# Designing a nanobody against a helix-turn-helix protein

The target is a helix-turn-helix domain-containing protein from Actinomycetes.

Target sequence: MYHSAIKNLMPDARRQLASRLRAMRLARFLTQHDLSERSGLGRATIARIEAGVTAPRMRTVRALAQALDVAPGELVPDPESLWREGL

Starting nanobody, numbered sequentially along the chain: EVQLVESGGGLVQAGGSLRLSCAASGFTVSDYPVYWYRQAPGKEREWVAAIYIRGSTSYADSVKGRFTISRDNSKNTVYLQMNSLKPEDTAVYYCNVRIWPSLWTGVNYWGQGTQVTVSS

Structure prediction before any mutation:
Amino acid sequence: MYHSAIKNLMPDARRQLASRLRAMRLARFLTQHDLSERSGLGRATIARIEAGVTAPRMRTVRALAQALDVAPGELVPDPESLWREGL
Amino acid sequence: EVQLVESGGGLVQAGGSLRLSCAASGFTVSDYPVYWYRQAPGKEREWVAAIYIRGSTSYADSVKGRFTISRDNSKNTVYLQMNSLKPEDTAVYYCNVRIWPSLWTGVNYWGQGTQVTVSS
Repeated sequence: MYHSAIKNLMPDARRQLASRLRAMRLARFLTQHDLSERSGLGRATIARIEAGVTAPRMRTVRALAQALDVAPGELVPDPESLWREGL
Repeated sequence: EVQLVESGGGLVQAGGSLRLSCAASGFTVSDYPVYWYRQAPGKEREWVAAIYIRGSTSYADSVKGRFTISRDNSKNTVYLQMNSLKPEDTAVYYCNVRIWPSLWTGVNYWGQGTQVTVSS
């Protein structure tokens, strides 16, 4: 039922995820480099996600959430939008 | 099954050193942030240190410069090297991993803890 379809994230939800990620990172006084070190993701990947250019896969969302110490759902705007692939 | 087992605690004089171990099974220590916490009698459990996926670390202000978290991936084990120990470091020390099987369901795994007692 639940699956890693986040790469099909709708444009509005992708922008909201990008905004949430940036806000959470800044609230913790982390640079994109710091978040890269914590998450294991490349700094360029984080920059593209925060710019709304790339829809992250669920594995990437989990790595970010773990690095920020938040539930992955805090980053994902609407779980229904992830599941609605093919509607 | 995720398990964490702490060891290496004991009684030590102020100014001394101890090295705690956290042996992990059921997950790979380099795939998740791993944390040390401690709990003194009558107090809330408090965060001490973290080691992150790429190996970067962070520390509570009260232990910076005295404690070092590290890991050995070949043994699937996280360590806490504690130097310049003080009586206020007396506590049960726990390691912790937080795993999220779903967007909103997370599980905190804790070890049973290891007692550290620092005498003056």

All structures and binding effects here are model predictions, and experiments might show something different.

## The CDR3 loop

The Trp104Leu mutant's predicted grip on the target is looser than that of the starting design, our reference. The change replaces a broad aromatic ring in the binder's CDR3 with a smaller, branched side chain. Neither design settles into a reliable position on the target, so no particular contact can be blamed.

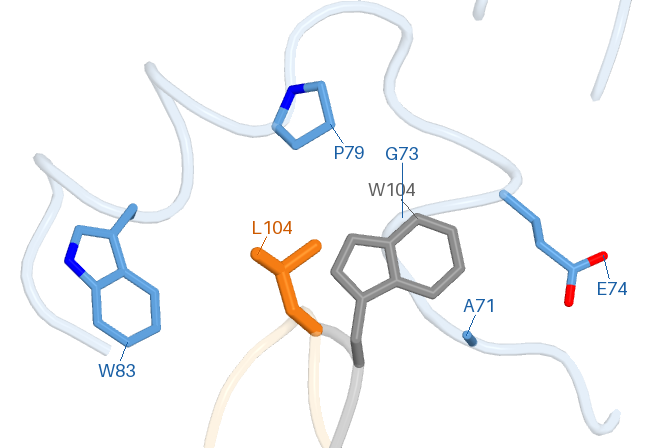
Trp104Leu near target Ala71, Gly73 and Glu74, with the old side chain in gray, the new one in orange and target residues in blue. Dashes in these pictures mark polar contacts in a single prediction; some don't hold up in repeat predictions, and the text doesn't count them.

After Trp100Ile, the binder is expected to lose affinity relative to the reference. This CDR3 position stays hydrophobic but gives up its flat ring. With both poses uncertain, shape is only a possible explanation.

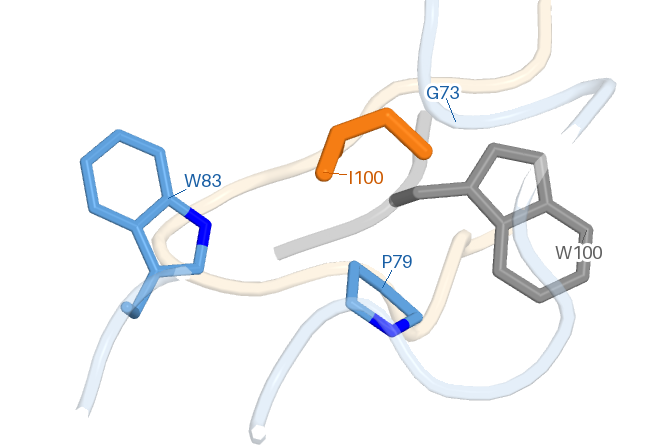
Trp100Ile near target Gly73, Pro79 and Trp83, with the old binder laid onto the new pose.

Following Leu103Lys, the modelled binding is weaker. A nonpolar CDR3 side chain becomes long and positively charged, and there is still no dependable pose to show what it meets.

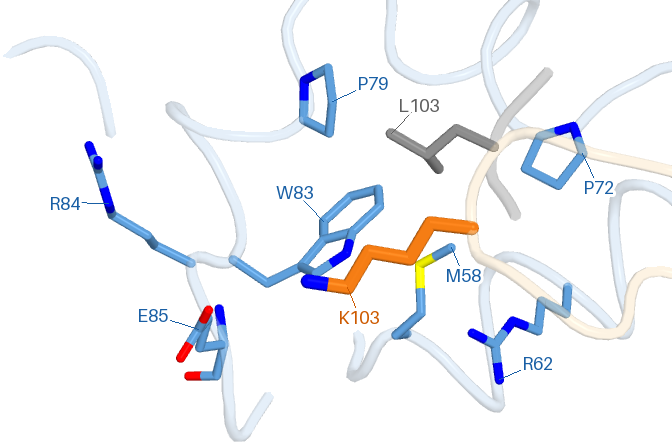
Leu103Lys with target residues including Met58, Arg62, Pro72 and Pro79.

The Leu103Glu substitution also reduces predicted affinity, and the pose remains unresolved. Since both signs of charge do worse, the position may need a nonpolar side chain.

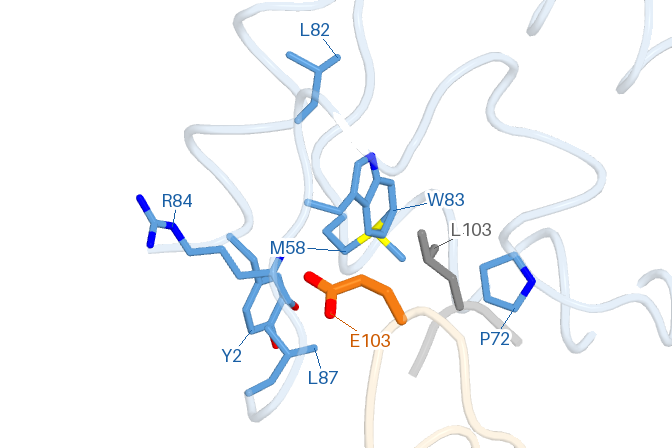
Leu103Glu with target residues including Met58, Pro72, Trp83 and Arg84.

The computed effect of Arg98Ser is poorer binding than the reference. Serine lacks both the reach and the charge of this arginine near the start of CDR3, but the uncertain poses cannot tell us which matters.

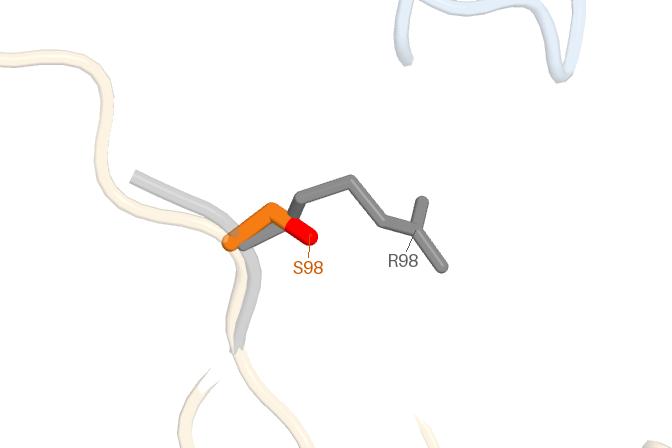
Arg98Ser with the old binder laid onto the new pose and no target residue close enough to draw.

## CDR1 and CDR3

With Pro33Arg, the binder is predicted to bind worse. A compact, rigid CDR1 residue gives way to a large cation, and no trustworthy contacts emerge to explain the loss.

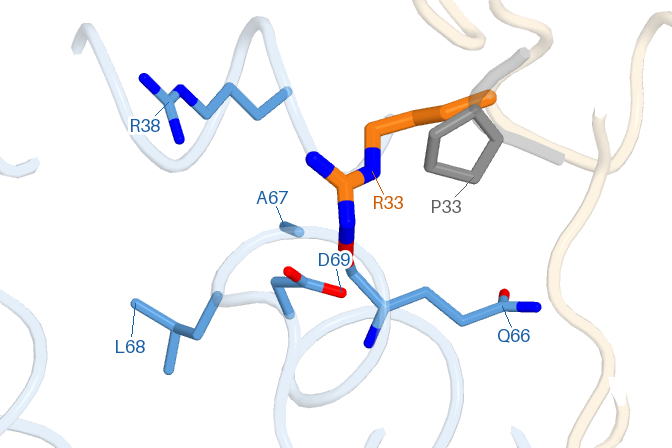
Pro33Arg with target residues including Arg38, Gln66 and Asp69.

The Trp104Met mutant's modelled grip is about the same as before, so the reference stays. The pose is still undefined, but flexible, unbranched methionine may stand in for tryptophan's surface more easily than leucine does.

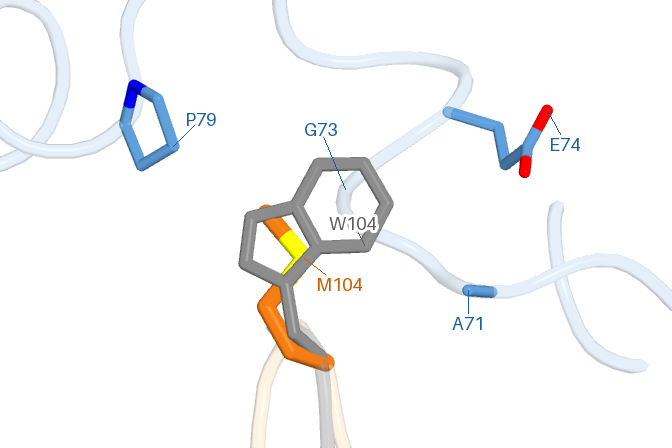
Trp104Met near target Ala71, Gly73, Glu74 and Pro79.

After Pro33Asp, predicted affinity falls below the reference. Again there are no reliable contacts to read, although neither a positive nor a negative charge has helped at this CDR1 position.

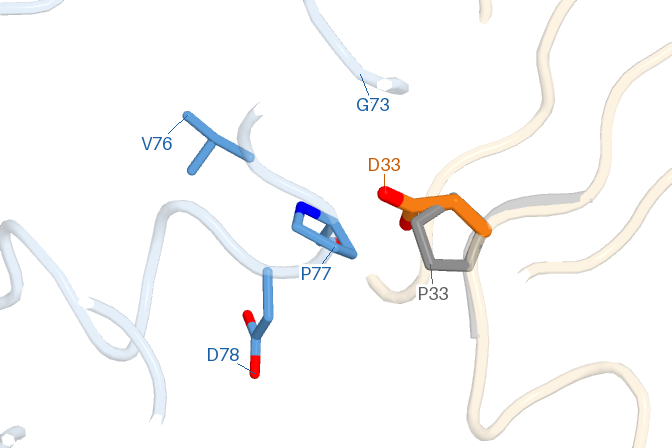
Pro33Asp near target Gly73, Val76, Pro77 and Asp78, with the old binder laid onto the new pose.

Following Leu103Gly, the binder is expected to bind more weakly. Glycine removes the side chain without adding charge. The pose is unsettled, but together with the lysine and glutamate mutants, this suggests that leucine's hydrophobic bulk is useful.

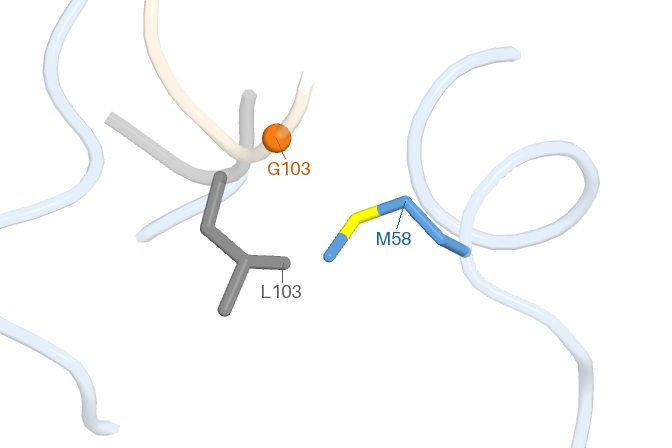
Leu103Gly near target Met58, with the old binder laid onto the new pose.

The Ser102His substitution is roughly neutral for predicted affinity and is not kept. This CDR3 position seems to tolerate a larger polar side chain, though the binder's placement remains uncertain.

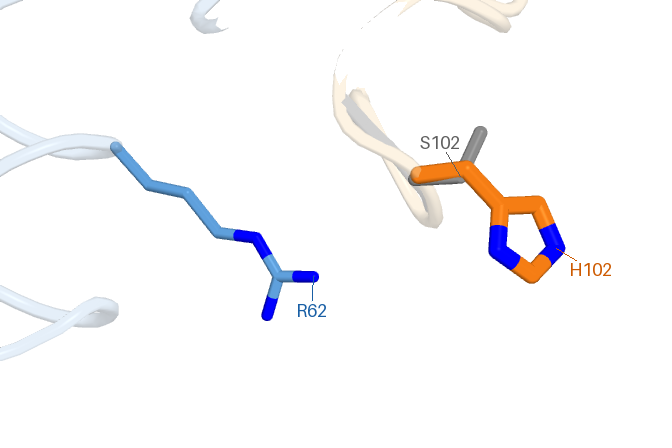
Ser102His near target Arg62.

## CDR2 and CDR3

The modelled effect of Tyr52Arg is weaker binding. It trades an aromatic ring and its hydroxyl in CDR2 for a flexible, positive side chain. Without a credible pose for either design, the cause stays open.

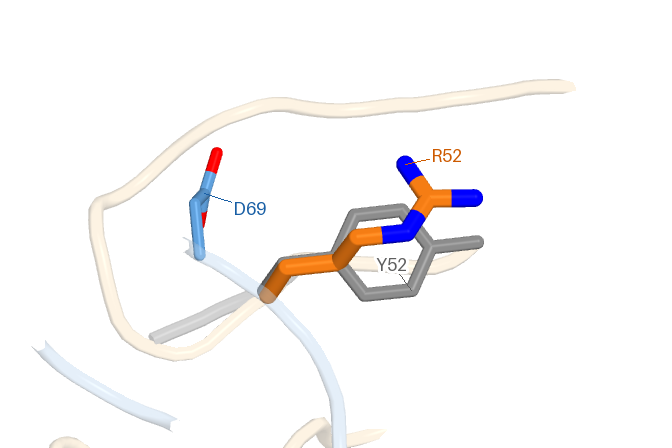
Tyr52Arg near target Asp69, with the old binder laid onto the new pose.

With Trp100Phe, the binder is expected to bind about equally well, and the reference is unchanged. Phenylalanine holds level where isoleucine did not, hinting that an aromatic face matters at this CDR3 position. There are no firm contacts to confirm it.

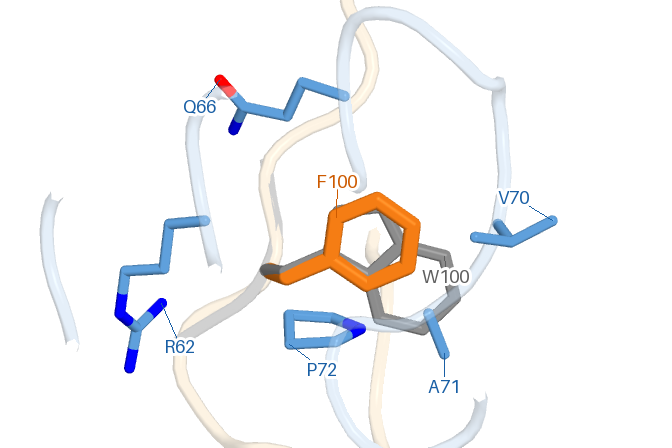
Trp100Phe with target residues including Val70, Ala71 and Pro72.

The Arg54Asn mutant's predicted grip is looser than before. Making this CDR2 side chain shorter and neutral does not give the binder a well-defined position on the target.

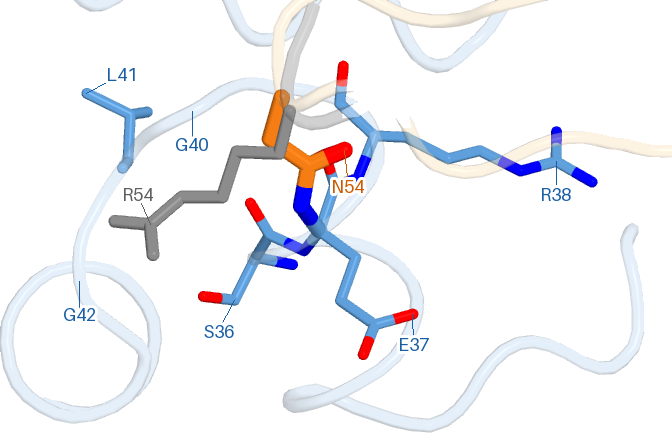
Arg54Asn with target residues including Glu37, Arg38 and Gly40.

After Arg54Gly, the binder shows a large gain in predicted affinity, and this mutant becomes the reference. Where the arginine design had no reliable pose, there is now a defined one, with a backbone-to-backbone hydrogen bond between Gly54 and target Arg38.

Losing the positive charge is unlikely to be the whole explanation, because asparagine loses it too. More plausibly, glycine's lack of a side chain and its conformational freedom let CDR2 come close enough for the two backbones to pair.

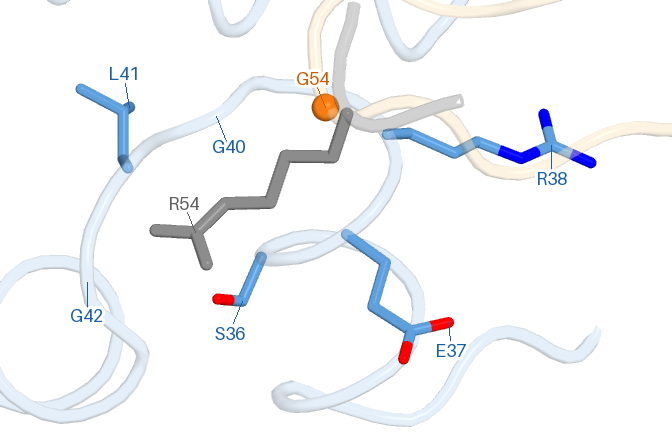
Arg54Gly with target residues including Glu37, Arg38 and Gly40.

Following Trp104Val, modelled binding is much weaker than in the new reference. The binder's Trp104 lies against target Ala71, Gly73 and Glu74, whereas valine keeps no consistent contact. The neighbouring Leu103 also loses its packing against target Gly73.

Valine is probably too short to cover this patch. A need for reach and surface area would also fit the earlier results, in which methionine was tolerated and leucine was not, although those mutants lacked Gly54.

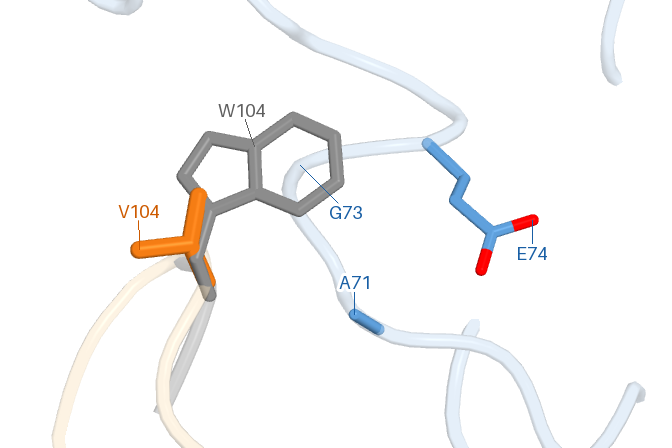
Trp104Val near target Ala71, Gly73 and Glu74.

## The surface around target Glu37, Arg38 and Gln66

The Ser56Ala substitution enhances predicted affinity and joins Gly54 in the reference. The binder's Ser56, in CDR2, only rests against target Glu37. Alanine keeps that contact, adds one with Arg38 and forms a backbone-to-backbone hydrogen bond with Glu37.

The serine hydroxyl had no hydrogen bond to the target to give up. Removing it may let the loop sit closer and extend the backbone pairing seen at Gly54.

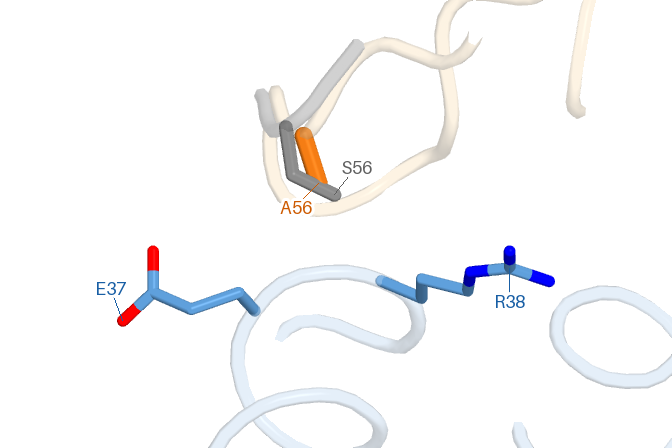
Ser56Ala beside target Glu37 and Arg38.

The computed effect of Pro33Ala is stronger binding, so it too is carried forward. In CDR1, proline simply touches target Gln66, while alanine makes a backbone hydrogen bond to it. The binder's Arg98 gains a backbone hydrogen bond to Gln66 as well.

Proline has no backbone NH to donate, so restoring that group is a likely source of the gain. Arginine and aspartate also restore it, yet both did worse in the starting design. The position may therefore need a small, uncharged residue, though the different backgrounds limit that comparison.

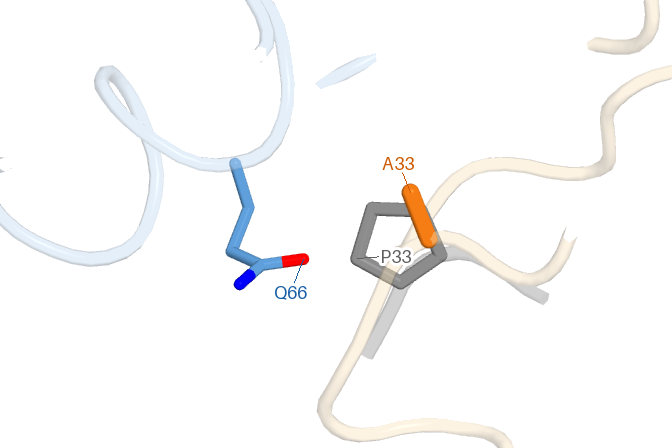
Pro33Ala beside target Gln66.

With Tyr52Leu, the binder is predicted to bind far worse, and the reference stands. The binder's Tyr52 both hydrogen-bonds to target Arg38 and lies against it, while the leucine mutant has no reliable pose at all.

Leucine offers neither a hydroxyl nor a flat ring to set against an arginine. The earlier arginine mutant lacked the ring too, and would bring like charges together in this pose. Tyrosine thus seems to anchor CDR2, though these mutants do not separate the roles of ring and hydroxyl.

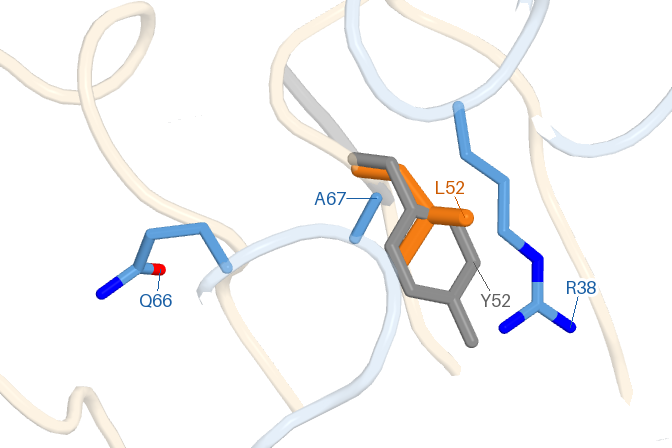
Tyr52Leu near target Arg38, Gln66 and Ala67, with the mutant laid onto the earlier design's pose.

## The whole interface

The best design overall is Pro33Ala/Arg54Gly/Ser56Ala. Its predicted binding is far better than that of the starting nanobody, and its interface is modelled with confidence.

Final sequence: EVQLVESGGGLVQAGGSLRLSCAASGFTVSDYAVYWYRQAPGKEREWVAAIYIGGATSYADSVKGRFTISRDNSKNTVYLQMNSLKPEDTAVYYCNVRIWPSLWTGVNYWGQGTQVTVSS

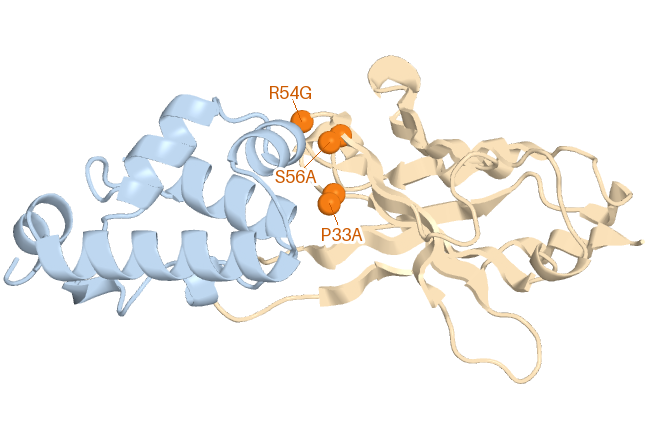
The final complex, with the target in pale blue, the binder in pale orange and the side chains that differ from the start as orange spheres.

## What this target wants from a binder

At the helix end around target Glu37 and Arg38, the predictions favor close backbone pairing with CDR2. The binder's Ile53 and Gly54 bond to the Arg38 backbone, and Ala56 to that of Glu37. Position 54 does best as glycine, 56 prefers alanine to serine, and 52 calls for tyrosine to meet Arg38. Ile53, which was never varied, also nestles against target Ser39, Ala63 and Gln66.

Around target Gln66, the predictions favor a small residue with a free backbone NH at binder position 33, with Tyr32 resting on the glutamine next door. The binder's Arg98 hydrogen-bonds to Gln66 and forms a salt bridge with target Asp69, which argues for a long, positive side chain there.

In CDR3, they favor substantial nonpolar side chains. Trp100 covers target Val70, Ala71 and Pro72, and phenylalanine may serve too. Leu103 sits among target Met58, Pro72, Gly73, Val76 and Pro79, and pairs its backbone with Gly73. Trp104 spans target Ala71, Gly73 and Glu74, with methionine a possible substitute. Both alternatives were tried only before a clear pose emerged.

The modelled results argue against charge at binder positions 33 and 103, glycine at 103, serine at 98, smaller branched side chains at 100 and 104, leucine or arginine at 52, and arginine or asparagine at 54.